The target is a beta-lactamase from Arcobacteraceae.

Target sequence: MKKIVLLLLFFITISFSKGVDDGVYALNDKDYKSAFQIFSKYAKYKNSFAEYNLGLMYYEGLWVKKDLKKAIFYFTNSANRGNLEAQNILAFIYYEGNKSLQNYKKALYWYEKASAQEDSIAQYYLAKFYLLGLGVKVNIKKAKDMFEKSCDNGYEKACIERDKLD

Starting minibinder, the first reference: MELSEEEEDEIEKQEILAILRKLLAFLHEQLQKVRIEKVEEYGEGYIYPYSPRQLQIERMQITVKQMIKVLEAL

A model of the two together, with the target as the first chain:
């Protein structure tokens, strides 16, 4: 164990932050006031976990009035920082949203981002977009390739869809 | 043949990198399992709070990625 390992251990201890963890525990205990206060604090520091959970609180109306525009705002901030949960939820909102929200090109954008992070669920939906021509031209070969990637990453539903295209 | 201190440090660096990359792959698998289980339980489009376990996995991923980035720069 040399200087490199000691330096890495030092970075590990500095990188750990339990403050946002307290927000997660509060939310799970249904202490919504404390959860909102903690997530609001850490969202100011651009913490993607806090931004995602704030989005959830506005989406569900936990402690605050339900506000879909604010929910999407915080989900988008979180998704732009690489949060997989936020990317997938935004994609789904734009895919399955009502007439004012539905936007297949925006859904495709976020599924592409999550798929680039090897998310098997996003790969499955990206494949469906190419299969059905949602926001993109139909491409059966690409759809089959993406179903195979999703299947290889453990999403059994994609294995079934891949096999249907043989 | 005798290895220099610099050559021994490079071998150790590559061994540590291999371990970190395997750990990152394992954490990815664990996160995929959590996500798939939630979709199967709650359905598509369900928004759920992070569980302590999910948060722990994702924090470990961030830390391991940072360690890899630092080590590769050395």
């Amino acid at each position: 164990m040399k200087k490199i390992v000691l330096l890495l251990l030092f970075f590990i201890t500095i990188s750990f932050s339990k403050g946002v963890d307290d927000g997660v525990y509060a939310l799970n205990d249904k202490d919504y006031k404390s959860a909102f206060q903690i997530f609001s604090k850490y969202a100011k520091y651009k913490n993607s976990f806090a931004e995602y959970n704030l989005g959830l609180m506005y989406y569900e109306g936990l402690w605050v009035k339900k506000d879909l525009k604010k929910a999407i705002f915080y989900f988008t901030n979180s998704a732009n920082r690489g949060n997989l949960e936020a990317q997938n939820i935004l994609a789904f909102i734009y895919y399955e949203g009502n007439k004012s929200l539905q936007n297949y090109k925006k859904a495709l954008y976020w599924y592409e981002k999550a798929s680039a992070q090897e998310d098997s669920i996003a790969q499955y939906y990206l494949a469906k977009f190419y299969l059905l021509g949602l926001g993109v031209k139909v491409n059966i070969k690409k759809a089959k390739d993406m179903f195979e990637k999703s299947c290889d990453n453990g999403y059994e539903k994609a294995c079934i869809e891949r096999d249907k295209l043989d | 043949m005798e290895l220099s201190e610099e050559e021994e440090d490079e071998i150790e660096k590559q061994e540590i990198l291999a371990i970190l990359r395997k750990l990152l792959a394992f954490l990815h698998e664990q996160l995929q399992k959590v996500r798939i289980e939630k979709v199967e339980e709650y359905g598509e489009g369900y928004i759920y709070p992070y569980s302590p376990r999910q948060l722990q996995i994702e924090r470990m991923q961030i830390t391991v990625k940072q360690m890899i980035k630092v080590l590769e720069a050395l």

All structures and outcomes here come from comparing computed models of the complex, not from measurements.

Is H28N+E44D predicted to hurt the minibinder's binding?

Result: Yes, predicted binding falls. Binder position 28 lies in helix 1 and position 44 in the loop between the helices. Neither this design nor the start docks reliably, so contacts cannot explain the loss. The start remains the reference.

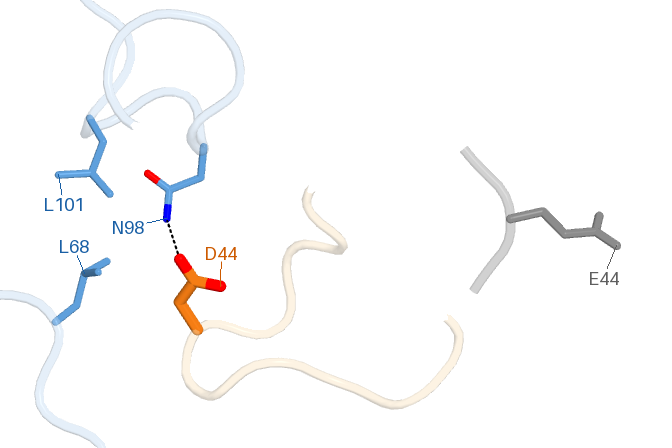
E44D near target L68, N98 and L101, with the old binder laid onto the new pose (old side chain gray, new one orange, target residues blue). Throughout, dashed lines are the polar contacts of just the one model drawn; some don't hold up in repeat predictions, and the text doesn't count them.

Is the modelled effect of Y50G+L74I on affinity positive, negative or null?

Result: Negative in the model, so both mutations are dropped. Y50G removes an aromatic ring from the binder's loop, and L74I reshapes its last residue. With the binder's placement still uncertain, the cause is unclear.

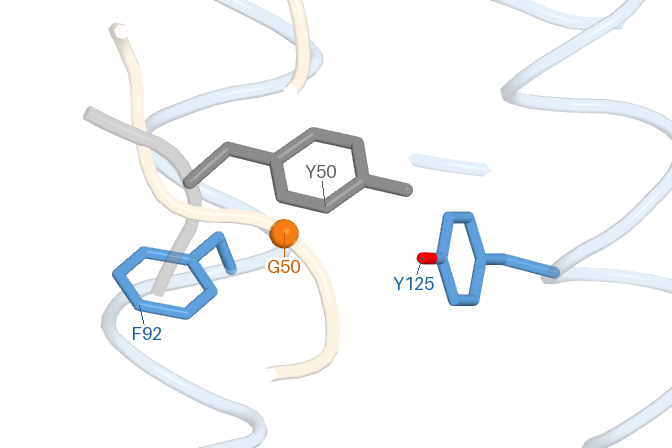
Y50G near target F92 and Y125, with the old binder superposed on the new pose.

What does I47P do to the predicted strength of the complex?

Result: It strengthens the modelled complex, and this design becomes the reference. The binder now takes a well-defined position, with its loop proline against target L56, Y59, F75 and I89. Isoleucine is also hydrophobic, so proline's advantage probably lies in its compact ring or its restraint of the backbone.

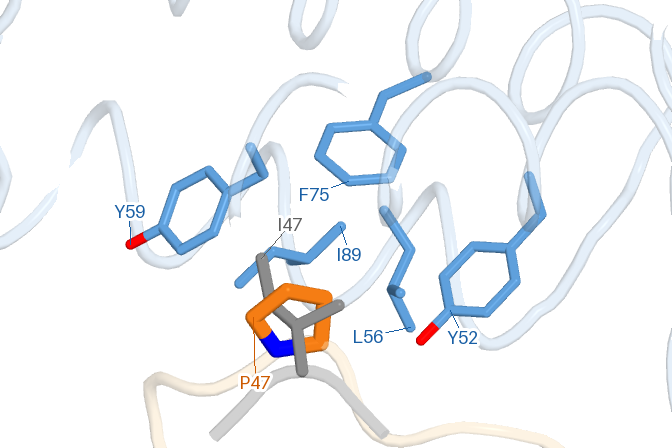
I47P among target Y52, L56, Y59, F75 and I89.

How does P47D+P52A affect the binder's expected recognition of the target?

Result: Predicted recognition suffers greatly, and the reference stands. Reliable docking disappears as the binder loses both P47 and P52, which rests on target Y25 from helix 2. Aspartate probably suits the hydrophobic patch poorly, though either mutation could contribute.

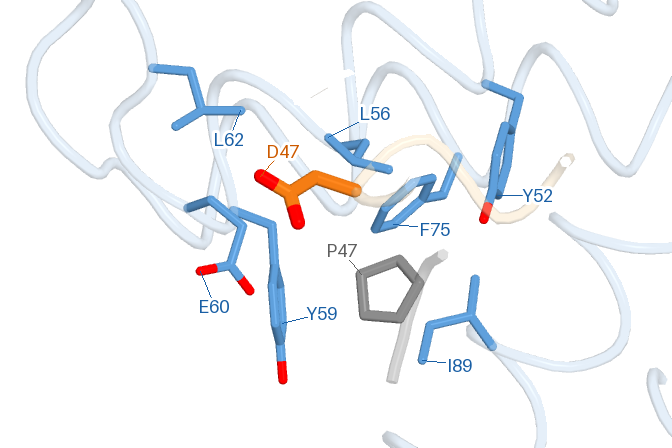
P47D overlaid on the earlier pose, near target Y52, L56, Y59, F75 and I89.

Is the P47Y+Y50N design expected to keep, gain or lose binding?

Result: It is expected to lose a great deal, and is set aside. In the reference, binder loop residue Y50 lies against target F49, Y52 and E85, and hydrogen-bonds to N83 and, through the backbone, N28. The new design has no dependable placement. Crowding at binder position 47, loss of the ring at 50, or both may be responsible.

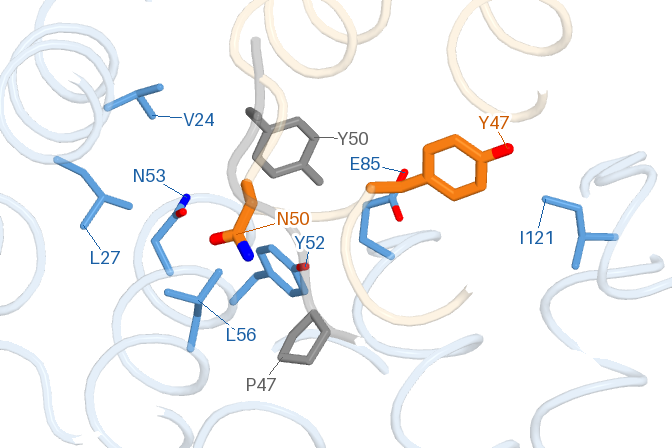
Y50N and P47Y overlaid on the earlier pose, near target V24, Y52, L56 and E85.

Does Y46K+T63V hurt predicted binding?

Result: No, it is predicted to help, and both mutations join the reference. In the binder's loop, Y46 grazes target E60 and I89, while lysine grazes only I89. In helix 2, valine brushes target S15, where threonine has no lasting partner. Such faint contacts do not explain the gain or show which mutation supplies it.

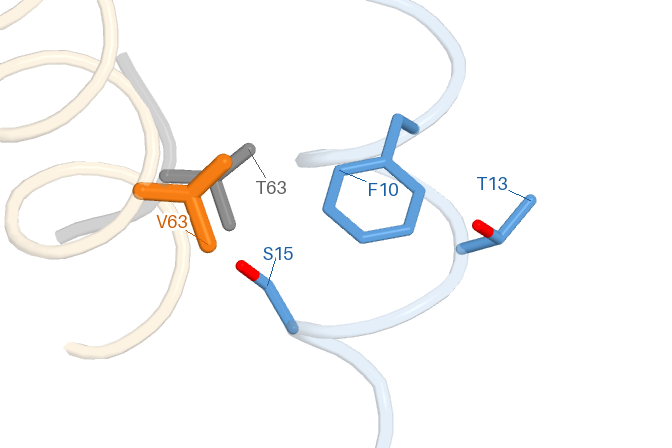
T63V near target F10, T13 and S15.

Is the computed effect of M67I on affinity positive, negative or null?

Result: Essentially null in the model, so the reference keeps M67. This helix 2 methionine meets target L8 and F11, whereas isoleucine meets L8 and I12. One hydrophobic contact seems to stand in for another.

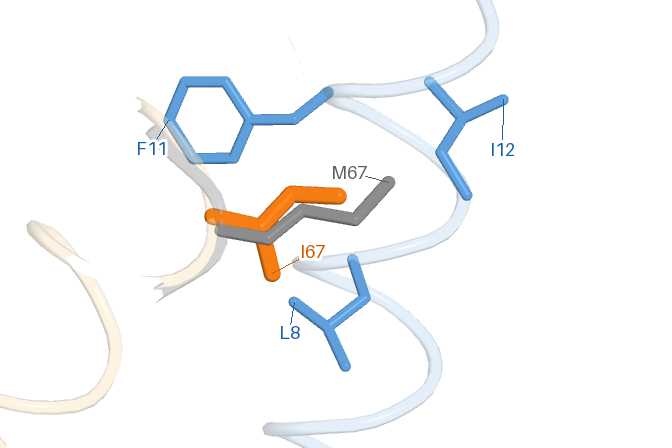
M67I beside target L8, F11 and I12.

What does R35E+Y48F do to the modelled strength of the complex?

Result: It greatly weakens the predicted complex, which loses its defined arrangement, and neither mutation is kept. Binder R35, in helix 1, touches target L84 and forms salt bridges with E85 and D119, acids that would probably repel glutamate. In the loop, Y48F removes the hydroxyl available to hydrogen-bond with target E85. The charge reversal is the likelier cause, but it is not isolated here.

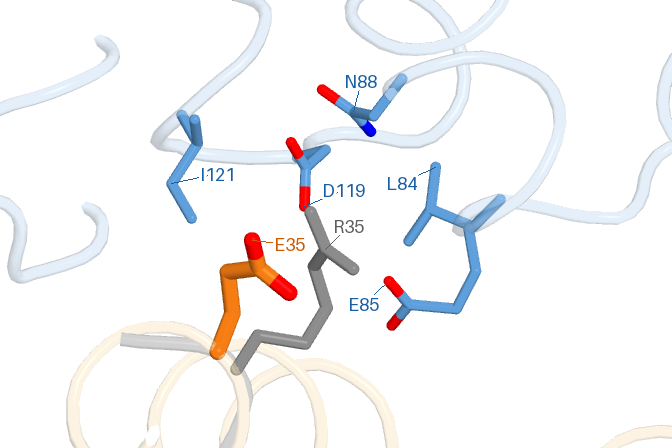
R35E overlaid on the earlier pose, near target L84, E85 and D119.

How well is the binder predicted to recognise the target with D9I+Q54N?

Result: Predicted recognition looks much the same, and the reference stays. Helix 1 loses D9's glancing contact with target M1, and helix 2 loses Q54's hydrogen bond to target E85, perhaps because asparagine is shorter. Binder P49 also leaves target L56. None of these contacts appears essential.

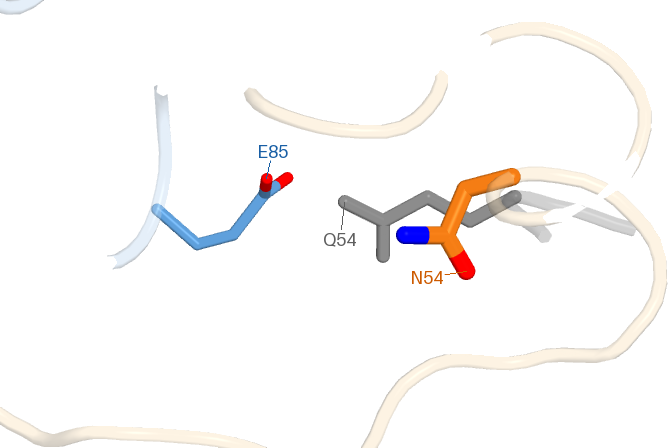
Q54N beside target E85.

Should E12W+L31I be expected to keep, gain or lose binding?

Result: It is expected to keep binding, without replacing the reference. Binder E12 touches target M1 and hydrogen-bonds to its backbone, while binder L31 just reaches target L84. Neither replacement holds a consistent contact, suggesting that these helix 1 positions contribute little.

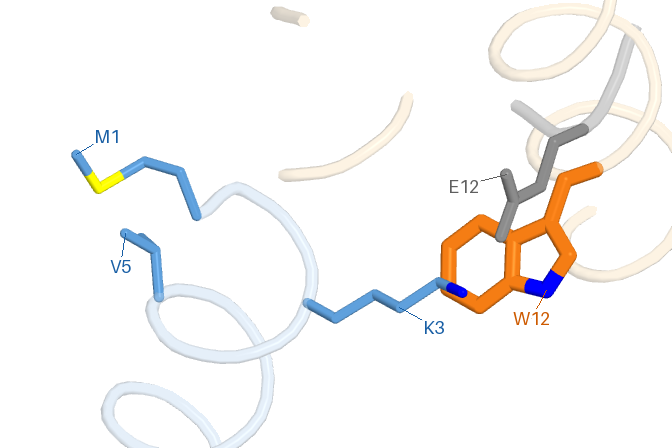
E12W near target M1, K3 and V5.

Is R35H+P47A predicted to hurt binding?

Result: Yes, predicted binding drops sharply, docking becomes uncertain, and the design is discarded. Histidine, shorter than arginine and mostly neutral, is unlikely to bridge target E85 and D119. Alanine offers the patch around target L56 less surface and rigidity than proline. Their shares of the loss cannot be separated.

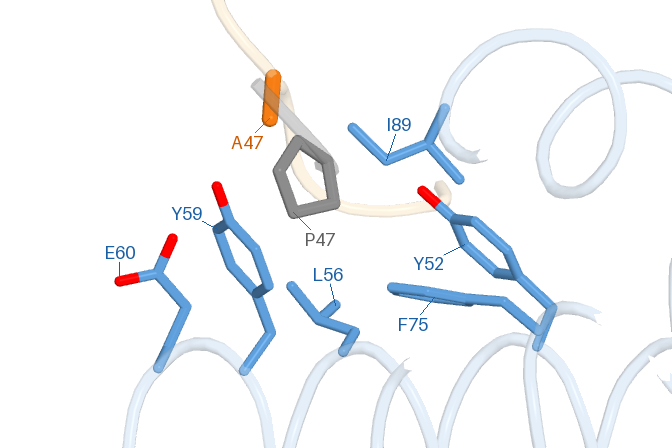
P47A overlaid on the earlier pose, near target L56, Y59, F75 and I89.

Is the predicted effect of K13W+I16S on affinity positive, negative or null?

Result: Null as modelled, leaving the reference unchanged. In helix 1, position 13 trades a light touch on target I4 for packing against K2, while position 16 loses target I4 and L8. Binder E12 and M67 also lose contacts, but R59 gains target S17 and V63 gains target F10. Contacts along the target's N-terminal stretch seem interchangeable.

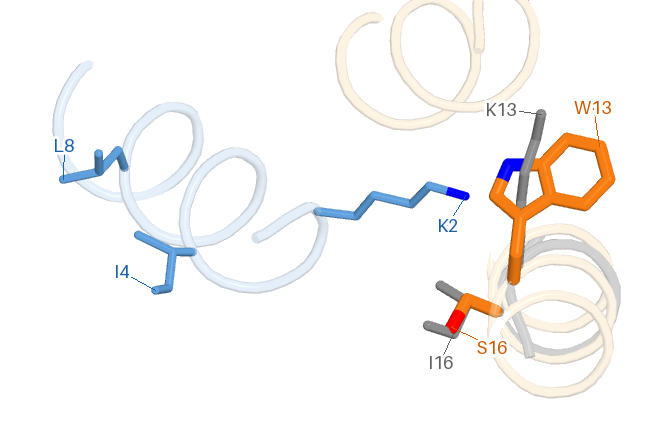
I16S and K13W near target K2, I4 and L8.

What does K13N+E44M do to the computed strength of the complex?

Result: Nothing notable is predicted, and the reference holds. Binder N13 only skims target K2. In the loop, E44 hydrogen-bonds to target Y125 and Y155 and pairs with K157, whereas methionine lies against F92, I121 and Y125. Hydrophobic packing may make up for the lost polar bonds.

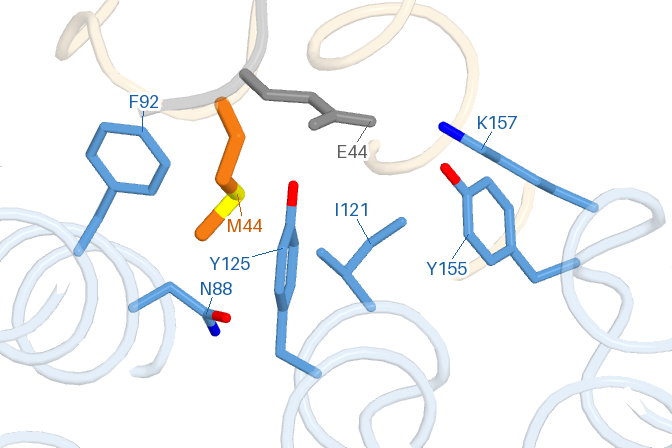
E44M among target F92, I121, Y125, Y155 and K157.

What effect does R35L have on modelled recognition of the target?

Result: Predicted recognition suffers severely, so R35 stays. Leucine touches target E85 but cannot form the salt bridges to E85 and D119. Hydrogen bonds from binder E44 to target Y155 and binder Y48 to target E85 also vanish. This single mutation isolates the arginine's importance and suggests that the acidic site needs a long, positive side chain.

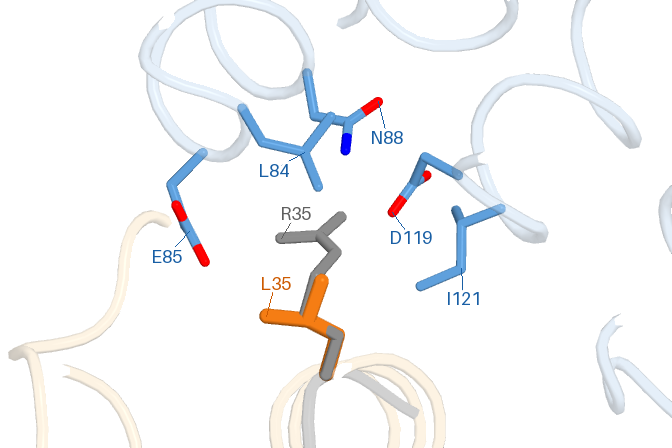
R35L near target L84, E85, N88 and D119.

Would Q66R+M67V be predicted to keep, gain or lose binding?

Result: It is predicted to keep binding, and is not carried forward. In helix 2, arginine leans on target F11 more than glutamine does, while valine retains target L8 but gives up F11. These shifts may cancel, or may both matter little.

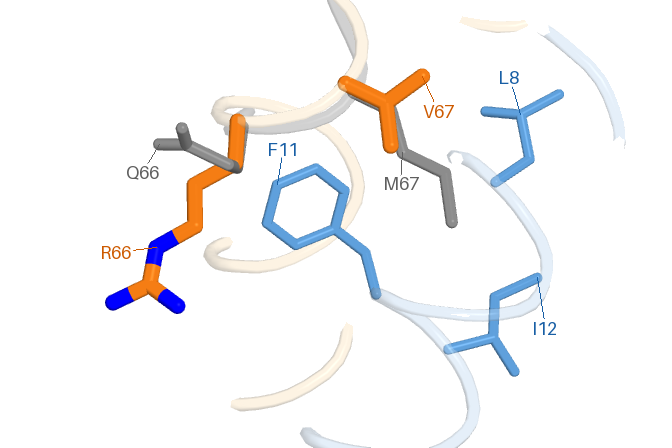
M67V and Q66R beside target L8, F11 and I12.

Does Y48T+R59Q hurt binding in the model?

Result: No, predicted binding improves, making this design the reference. Loop residue T48 keeps the backbone hydrogen bond to target Y52 but drops tyrosine's contacts with target E85, which gains a salt bridge to binder K38. In helix 2, Q59 replaces a salt bridge to target D21 with a hydrogen bond and adds packing against target F49. Binder P47 also gains target Y52. The loop may seat better, but neither mutation can be credited alone.

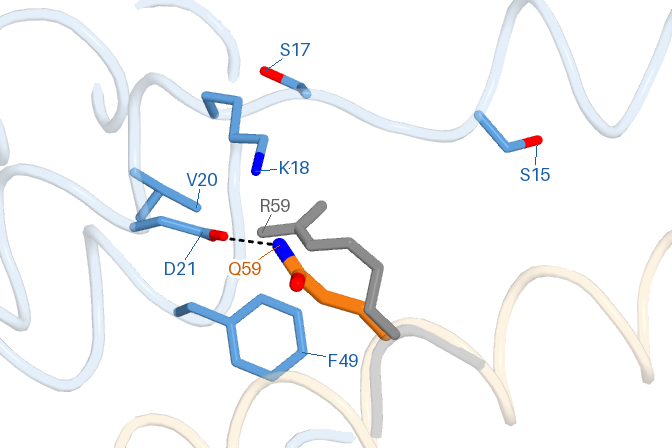
R59Q near target S17, V20, D21 and F49.

Is the expected effect of I36D+E58R on affinity positive, negative or null?

Result: Strongly negative in the prediction, so the reference stands. In helix 1, aspartate loses isoleucine's packing against target G154 and Y155, and nearby binder Q32 loses target D119 and S120. In helix 2, E58R turns a like-charge encounter with target E85 into a salt bridge, yet binder R35 loses its own bridge to E85. Lost packing, competition between the arginines, or both could explain the decline.

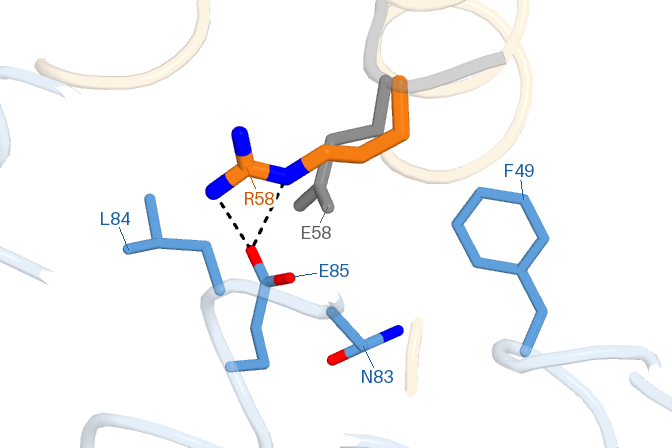
E58R near target F49, N83, L84 and E85.

What does I36T+G45V do to the predicted strength of the complex?

Result: It weakens the modelled complex and is not kept. Threonine, smaller and more polar than isoleucine, retains target Y155 but loses G154. Loop residue G45 lightly touches target Y59, I89 and F92, while valine presses on F92 alone. Reduced packing at binder position 36 or strain in a loop deprived of glycine may be the cost.

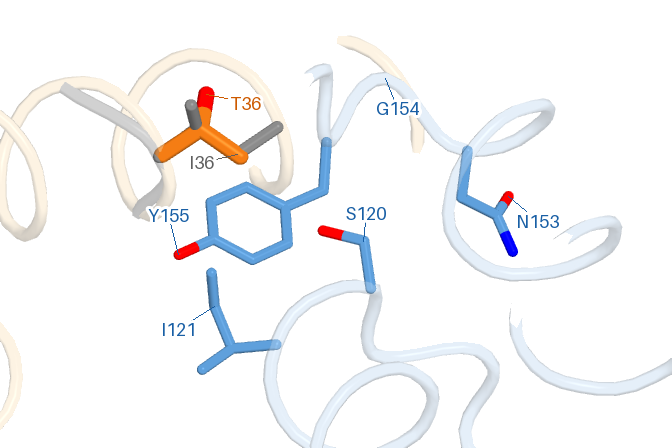
I36T near target N153, G154 and Y155.

The best design overall carries Y46K+P47 alongside Y48T+R59Q+T63V, with P47 coming from I47P. It has a well-defined modelled interface and is predicted to bind far better than the start.

Final sequence: MELSEEEEDEIEKQEILAILRKLLAFLHEQLQKVRIEKVEEYGEGKPTPYSPRQLQIEQMQIVVKQMIKVLEAL

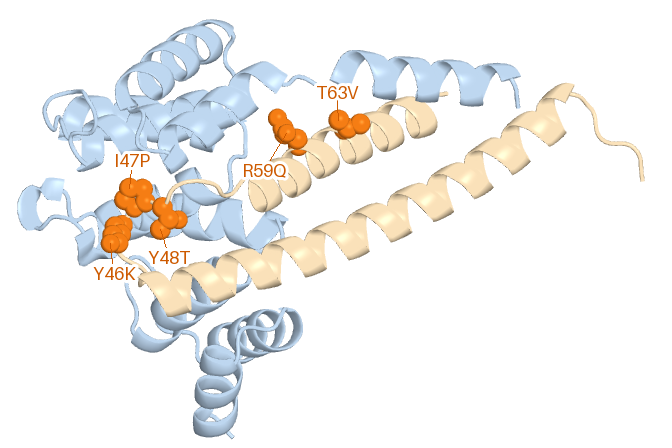
The whole final complex, with the target pale blue, the binder pale orange and side chains that differ from the start as orange spheres.

The predictions favor a binder with two main anchors. One is proline at loop position 47, fitted against target Y52, L56, Y59, F75 and I89. The other is arginine at position 35, bridging target E85 and D119. Evidence from paired mutations also supports a hydrophobic side chain such as isoleucine at 36, against target G154 and Y155, and tyrosine at 50, against target F49 and Y52. The binder pairs K46 with V63, and T48 with Q59, are favored as combinations.

Binder positions facing the target's N-terminal stretch (9, 12, 13, 16, 66 and 67) appear tolerant, and position 44 accepts methionine as well as glutamate. The predictions disfavor replacing P47, removing or reversing the charge at 35, and, less certainly, making 36 polar or shrinking 50. They also counsel caution about adding a salt bridge to target E85 at the expense of the one from binder R35.